# Side-chain changes in a nanobody against a nucleotidyl transferase domain

The target is a polymerase nucleotidyl transferase domain-containing protein from Lentisphaerota: MCQLDRLQLLKAEIRRIAHRHHVSRIFVFGSCARREETPESDIDFLAEFNDNASLFDQIGMQQALSDMLKCKVDVIPSTSLSDPDFGAGVQKDMVAL

The starting binder is a nanobody (VHH), numbered sequentially: QVQLQESGGGLVQAGGSLRLSCAASGRTFSTVDFAWFRQTPGKEREFVAAIRWSDGDTLYADSVKGRLTISRGNAKNTVSLQMNVLKPDDTAVYYCAAAAGVASRNYAYWGQGTQVTVSS

Predicted structure:
């Protein structure tokens, strides 16, 4: 089972963790979204944090998802889409959960 | 703008304790989260602990749970890292970091670091 399919099966749990950390929408991007991941690949999430979120929520969500998924996870705030190099690639590949 | 200065590092025997301090100056702390990171030569900085200033909630790396404690310090505008049952693996430069506002991957402010050395 590829990671994208696994993440879709777990999306209810992923959304619960995200909501606890003040995230309204969550996406997968990068190699997992393109179905090109290796065993060494991180799982990259893009998260739309609400105004009351903090860096604490970003770190806490990253730890909680990594614990649940048993692999290294990066959580990137959606404000990073304003970087033209990063944003163009992510918006092209990202998949909503 | 926030300025950070760490203190309290030093040499300690395994099993010993140290208390690191981070003095912050500048903007109000109601919107600023603090964290401790550590770094050994040739490796990337490693997350150690974070505190949410507004309510005092904390997070820890698994490697330090139960041994290290982040808290608001006794002095105004300070954050502390109490380090107990230290191991040689805890030897590193410890950095205080802060970020203002909503979540970001990059901390906006960093201290200069304080060396902690744990001898076996």
């Amino acid at each position: 089972m590829c990671q994208l399919d696994r993440l879709q099966l777990l999306k209810a749990e992923i959304r619960r963790i995200a909501h606890r950390h003040h995230v309204s929408r969550i996406f997968v991007f990068g190699s997992c979204a393109r179905r090109e991941e290796t065993p060494e690949s991180d799982i990259d999430f893009l998260a739309e944090f609400n105004d009351n979120a903090s860096l604490f929520d970003q770190i806490g969500m990253q730890q909680a998802l990594s614990d649940m998924l048993k692999c290294k996870v990066d959580v990137i705030p959606s404000t990073s889409l304003s970087d033209p190099d990063f944003g163009a690639g992510v918006q092209k590949d990202m998949v909503a959960l | 703008q926030v300025q950070l200065q760490e203190s309290g590092g030093g040499l300690v025997q395994a099993g010993g304790s140290l208390r690191l301090s981070c003095a912050a100056s500048g903007r109000t702390f109601s919107t600023v989260d603090f964290a401790w990171f550590r770094q050994t030569p040739g490796k990337e900085r490693e997350f150690v602990a974070a505190i949410r200033w507004s309510d005092g909630d904390t997070l820890y790396a698994d490697s330090v749970k139960g041994r290290l404690t982040i808290s608001r310090g006794n002095a105004k505008n300070t954050v502390s890292l109490q380090m107990n049952v230290l191991k040689p693996d805890d030897t590193a430069v410890y950095y205080c970091a802060a970020a203002a506002g909503v979540a970001s991957r990059n901390y906006a402010y960093w201290g200069q670091g304080t060396q902690v050395t744990v001898s076996s």

The site centers on a target helix carrying L55, F56 and I59, next to a loop (N50 to S54) and strand residues F49 and P77. Nothing here is measured at the bench; the structures and all effects on binding are computed. Each variant is compared with the parent sequence, meaning the best design so far, which stays in place unless I say otherwise.

## D33S/D57N/L59F

Adding D33S/D57N/L59F should weaken binding. In the parent, CDR1's D33 hydrogen-bonds to target S54 and the F56 backbone, while CDR2's D57 and L59 lean on target F56. The variant has no reliable docking arrangement, so the cause can't be traced.

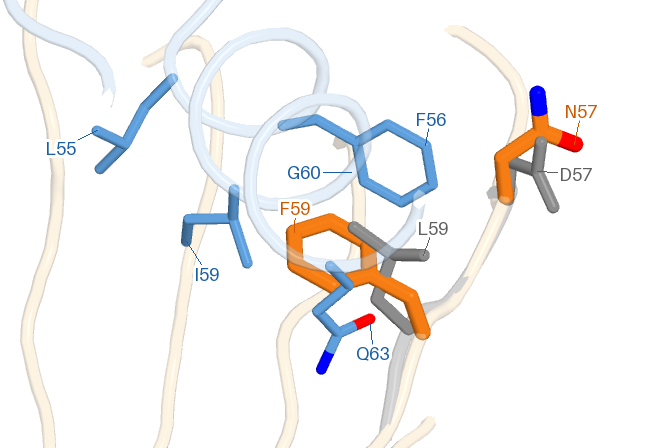
L59F and D57N on the earlier pose near target F56 and I59, with old side chains gray, new ones orange and target residues blue. These views use one predicted model apiece and draw its polar contacts as dashes; the description keeps to bonds found in a majority of the models.

## L59Y/G101N/R105L

L59Y/G101N/R105L presumably makes an inferior binder. CDR3's G101 and R105 only graze the target, but L59 covers target F56, I59 and G60. Tyrosine may be too bulky there, though the model offers no trustworthy complex to check.

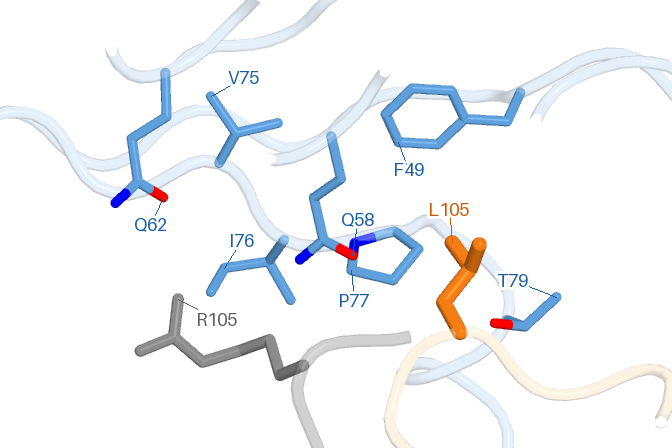
R105L on the earlier pose, near target Q58 and P77.

## L59N/A103S/R105V

With L59N/A103S/R105V applied, predicted binding is reduced. Asparagine puts a short, polar group against a greasy target patch, and the other two changes replace marginal CDR3 contacts. The placement becomes uncertain, and no single change can be blamed.

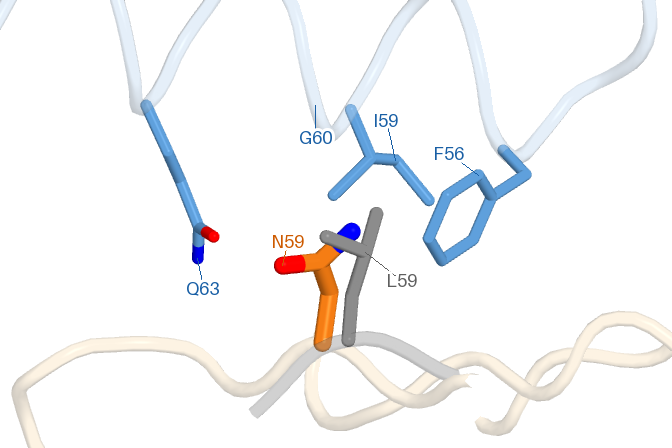
L59N beside target F56, I59 and G60.

## D33A/R52K/Y107F

Expected affinity decreases after D33A/R52K/Y107F. Alanine cannot make D33's side-chain hydrogen bonds, and the other changes alter residues resting on target F56 (binder R52) and L55 (binder Y107). No convincing pose emerges.

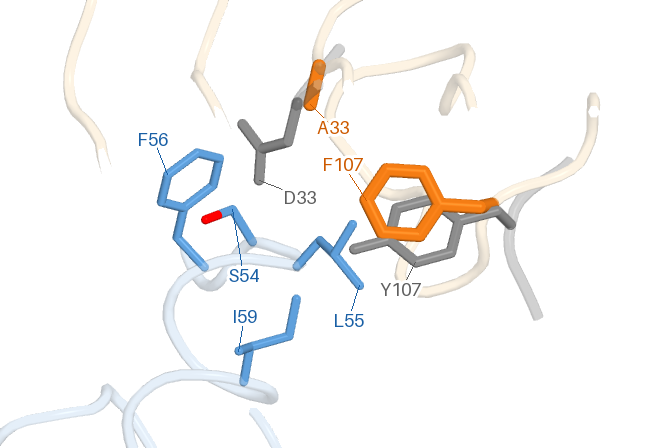
Y107F and D33A near target S54, L55 and F56.

## T58H/A103N/R105A

For T58H/A103N/R105A, the computed verdict is about neutral. Binder H58 brushes target F56 as threonine did, N103 settles against target T79, and A105 gives up a faint contact with target Q58. These look like minor exchanges, and they are not kept.

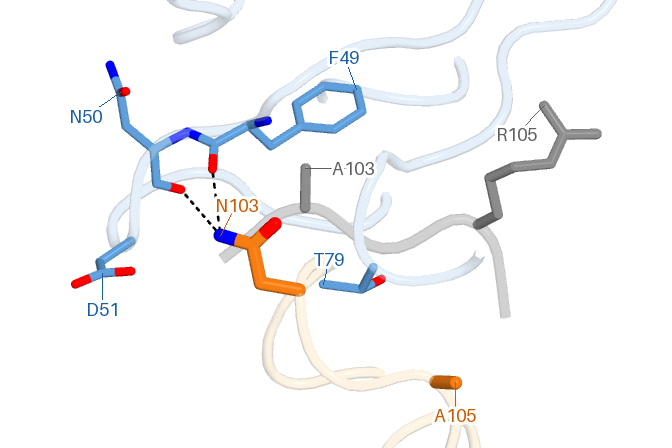
A103N and R105A near target F49 and T79, with the old binder on the new pose.

## L59K

The binder with L59K is a stronger predicted hit and becomes the parent. Lysine touches the same target residues as leucine: F56, I59 and G60. Its hydrocarbon stem can plausibly stand in for leucine, but the contacts don't explain the gain.

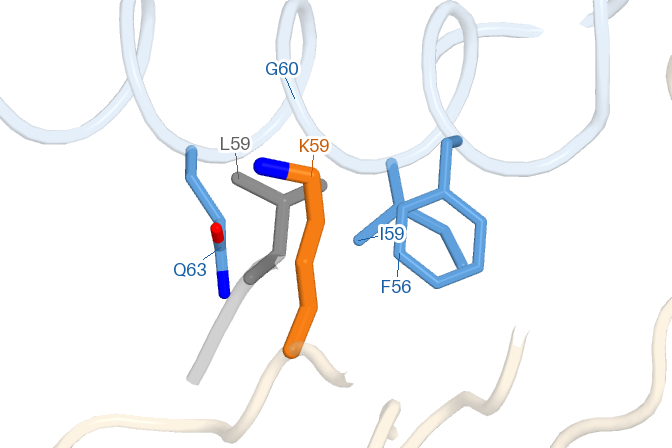
L59K beside target F56, I59 and G60.

## T31I/V32I/V102I

Adding T31I/V32I/V102I should make binding much weaker. The two CDR1 positions have no stable target contact in the parent, whereas V102 in CDR3 sits against target F49, A53, Q58 and P77. The variant doesn't dock convincingly, leaving the cause open.

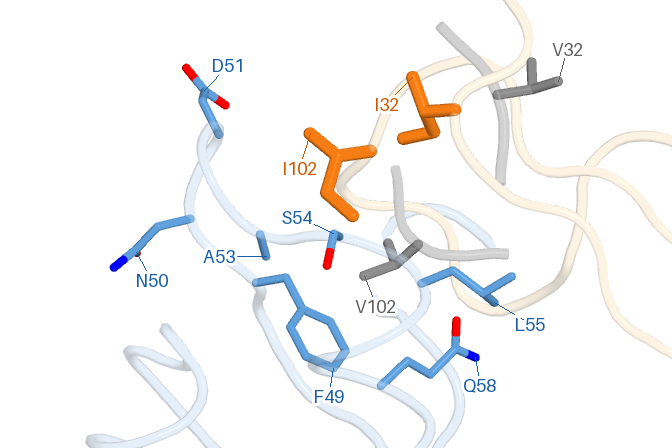
V102I and V32I on the earlier pose, near target F49, A53 and S54.

## G101R/V102I/A103R/A108L

G101R/V102I/A103R/A108L presumably makes a far superior binder, and it is the new parent. The pose shifts as CDR3 engages the target loop. R101 trades glycine's backbone bond with target L55 for packing on N52 and a hydrogen bond to its backbone. I102 nestles against target F49, A53, S54 and P77, pairing backbones with A53.

R103 gives up alanine's backbone bond to target Q58, but lies along N50 and D51, bonds to the F49 backbone and forms a salt bridge with D51. L108 reaches target L55. Long side chains seem to suit this surface, though the four changes share the credit.

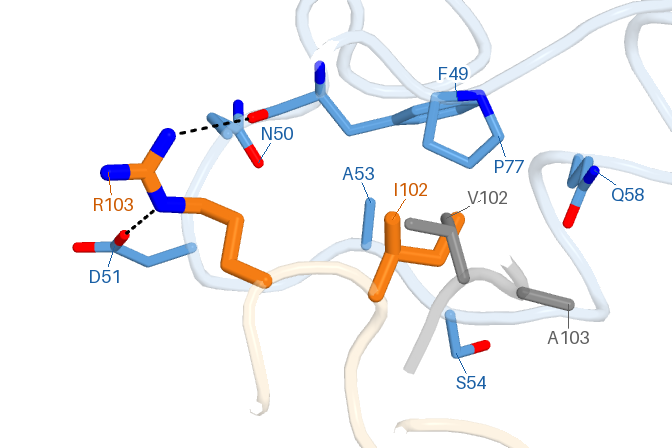
V102I and A103R near target F49, D51, A53 and P77.

## W53L/K59L/Y107H

With W53L/K59L/Y107H applied, modelled binding is enhanced, so all three carry forward. Binder L59 regains target I59, which lysine no longer touches in the shifted pose. Position 53 stays off the target, and H107 loses tyrosine's contacts with target Q58 and P77. The restored packing may help, but it isn't tested alone.

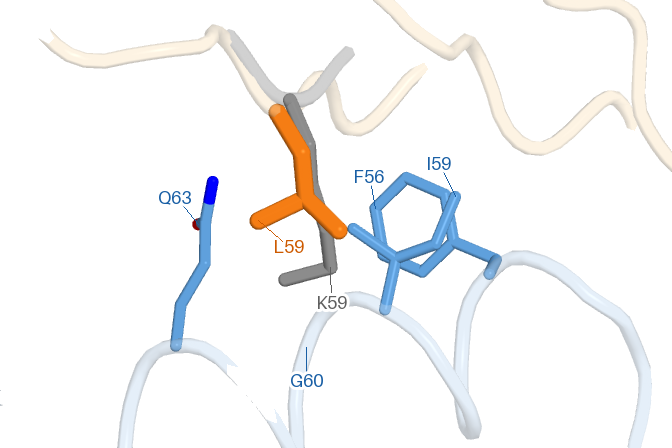
K59L beside target F56, I59 and G60.

## D57L/L59R/R103M

Predicted affinity drops sharply after D57L/L59R/R103M, and no dependable pose remains. Methionine cannot keep the salt bridge to target D51, and two of the binder's contacts with target F56 change at once.

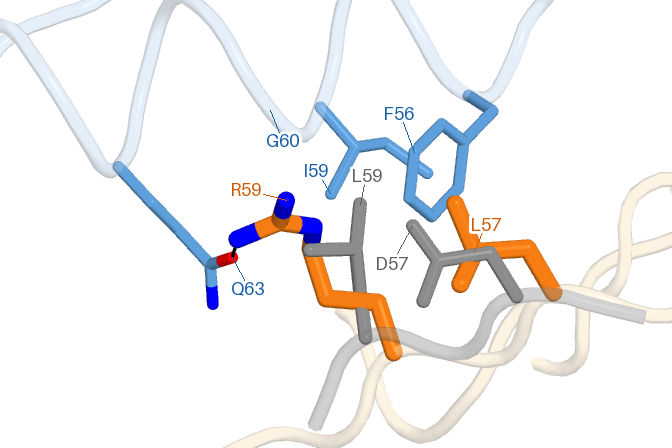
L59R and D57L near target F56 and I59.

## I102Q

For I102Q, the computed verdict is strongly unfavorable. Glutamine holds none of isoleucine's contacts, the pose moves, and binder R101 and R103 lose their packing on the target loop. The nonpolar surface around target F49 and P77 probably suits an amide poorly.

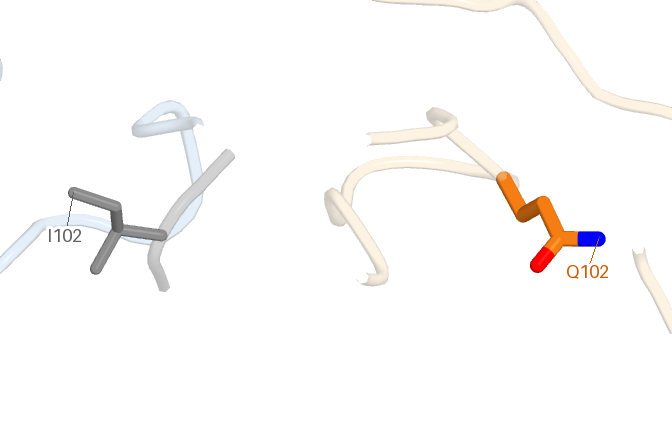
I102Q with the old binder on the new pose and no target residue close enough to draw.

## V32T/D57M/L59F/R103T

The binder with V32T/D57M/L59F/R103T is a far weaker predicted hit. V32 only skims target S54, but the other changes affect the packing on target F56 and remove the charge facing target D51. Without a credible complex, their effects can't be separated.

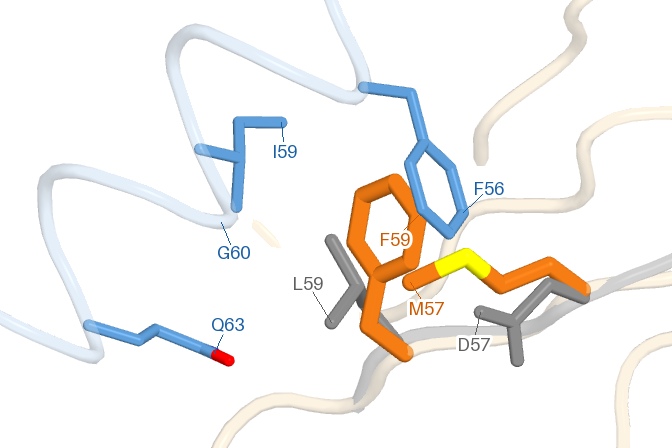
L59F and D57M on the earlier pose, near target F56 and I59.

## L59F/A100G/R101G

Adding L59F/A100G/R101G should weaken binding greatly. The pose shifts, and binder F59 meets target H21, F56 and D57, leaving I59 and G60. G101 loses target N52, while G100 stays peripheral. Binder D33 loses its bonds to the helix backbone and approaches the like-charged target D57. Both the larger ring and a floppier CDR3 could contribute.

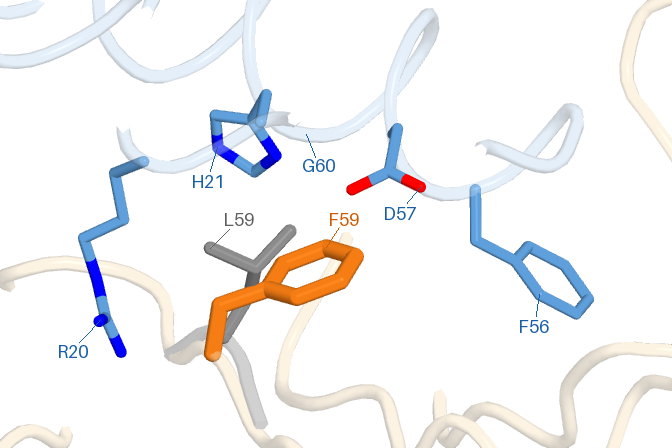
L59F near target H21, F56 and D57, with the old binder on the new pose.

## I102V

I102V presumably makes a far inferior binder. With just one carbon fewer, the residue loses steady contact with the target, and binder R101 and R103 lose their packing on target N52 and N50. A new salt bridge from binder R105 to target D51 doesn't compensate. Isoleucine's size seems to help seat this version of CDR3.

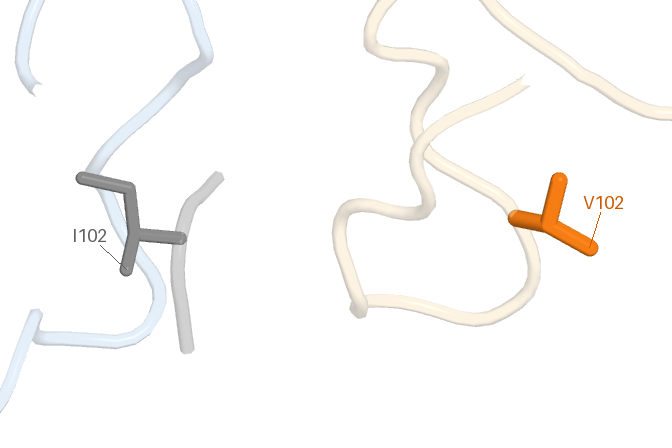
I102V with the old binder on the new pose and no target residue near enough to show.

## R52S

With R52S applied, expected binding is greatly reduced, and the docking becomes uncertain. CDR2's arginine lies against target F56, and its flat, charged end is well suited to an aromatic ring. Serine is probably too short to replace it.

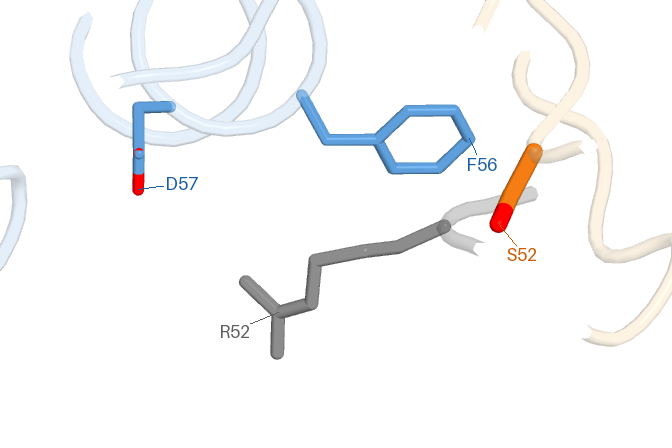
R52S near target F56 and D57.

## L53W/R101S/I102V/R103A

Modelled affinity falls steeply after L53W/R101S/I102V/R103A. Binder W53 stays off the target. V102 keeps some packing but loses target P77 and the backbone bond to A53, while S101 and A103 give up target N52 and the D51 salt bridge. Binder D33 also loses hydrogen bonds, suggesting that the damage spreads beyond CDR3.

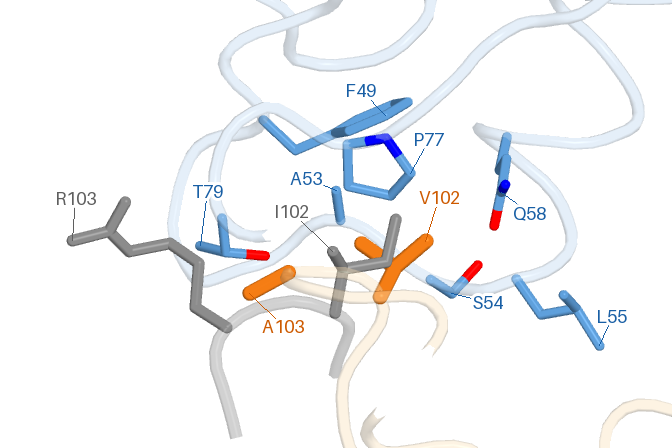
I102V and R103A near target F49, A53, P77 and T79.

## L108F

For L108F, the computed verdict is strongly unfavorable. Leucine now only brushes target L55, whereas phenylalanine presses on S54 and L55. However, binder A99 loses target L55, L59 loses target G60, and E44 nears target D42 and D74, which share its charge. The ring may be nudging the whole interface out of place.

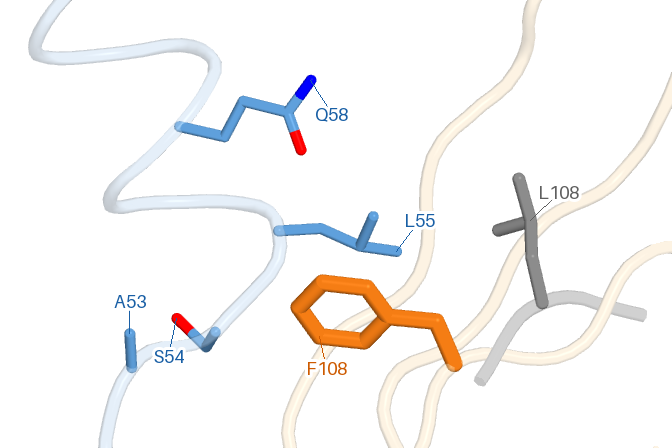
L108F beside target S54 and L55.

## D57Y/A99V/R103D/S104G

The binder with D57Y/A99V/R103D/S104G is a much weaker predicted hit, with no reliable placement. Aspartate at 103 would be expected to repel target D51, and binder Y57 and V99 add bulk against target F56 and L55. S104 has no stable contact to lose.

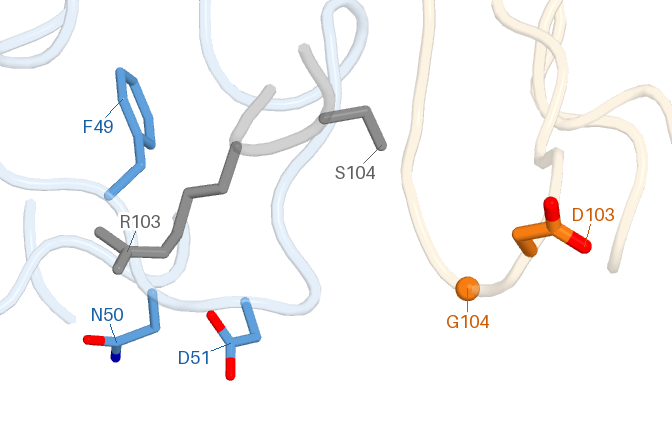
R103D and S104G on the earlier pose, near target N50 and D51.

## What this target wants from a binder

The best design overall is the parent from the W53L/K59L/Y107H step: QVQLQESGGGLVQAGGSLRLSCAASGRTFSTVDFAWFRQTPGKEREFVAAIRLSDGDTLYADSVKGRLTISRGNAKNTVSLQMNVLKPDDTAVYYCAAAARIRSRNHLYWGQGTQVTVSS

It differs from the start by W53L/G101R/V102I/A103R/Y107H/A108L and is predicted to bind far better, with a confidently modelled interface.

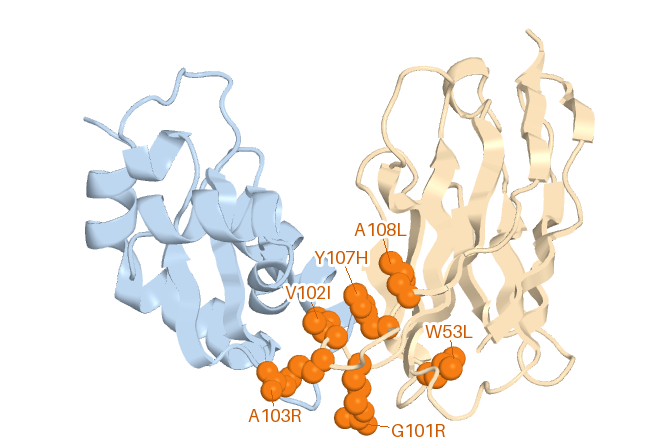
The final complex, with the target pale blue, the binder pale orange and side chains that differ from the start as orange spheres.

At the target helix, the predictions favor surrounding F56 with binder R52, D57 and L59, while D33 hydrogen-bonds to target S54 and the helix backbone. Binder A99 covers target L55, and framework residues F47 and Y60 meet target I59 and Q63. The long arginine at 52 has the clearest support. Position 59 accepts leucine or lysine, and every variant with an aromatic there fares worse, though always alongside other changes.

At the target loop, they favor isoleucine at binder 102, packed against target F49 and P77 and flanked by arginines reaching target N52 and D51. The isoleucine is supported by single changes, the arginines only by combinations. In this design, the predictions argue against shrinking 52, making 102 smaller or polar, putting phenylalanine at 108 and, less certainly, removing the positive charge at 103.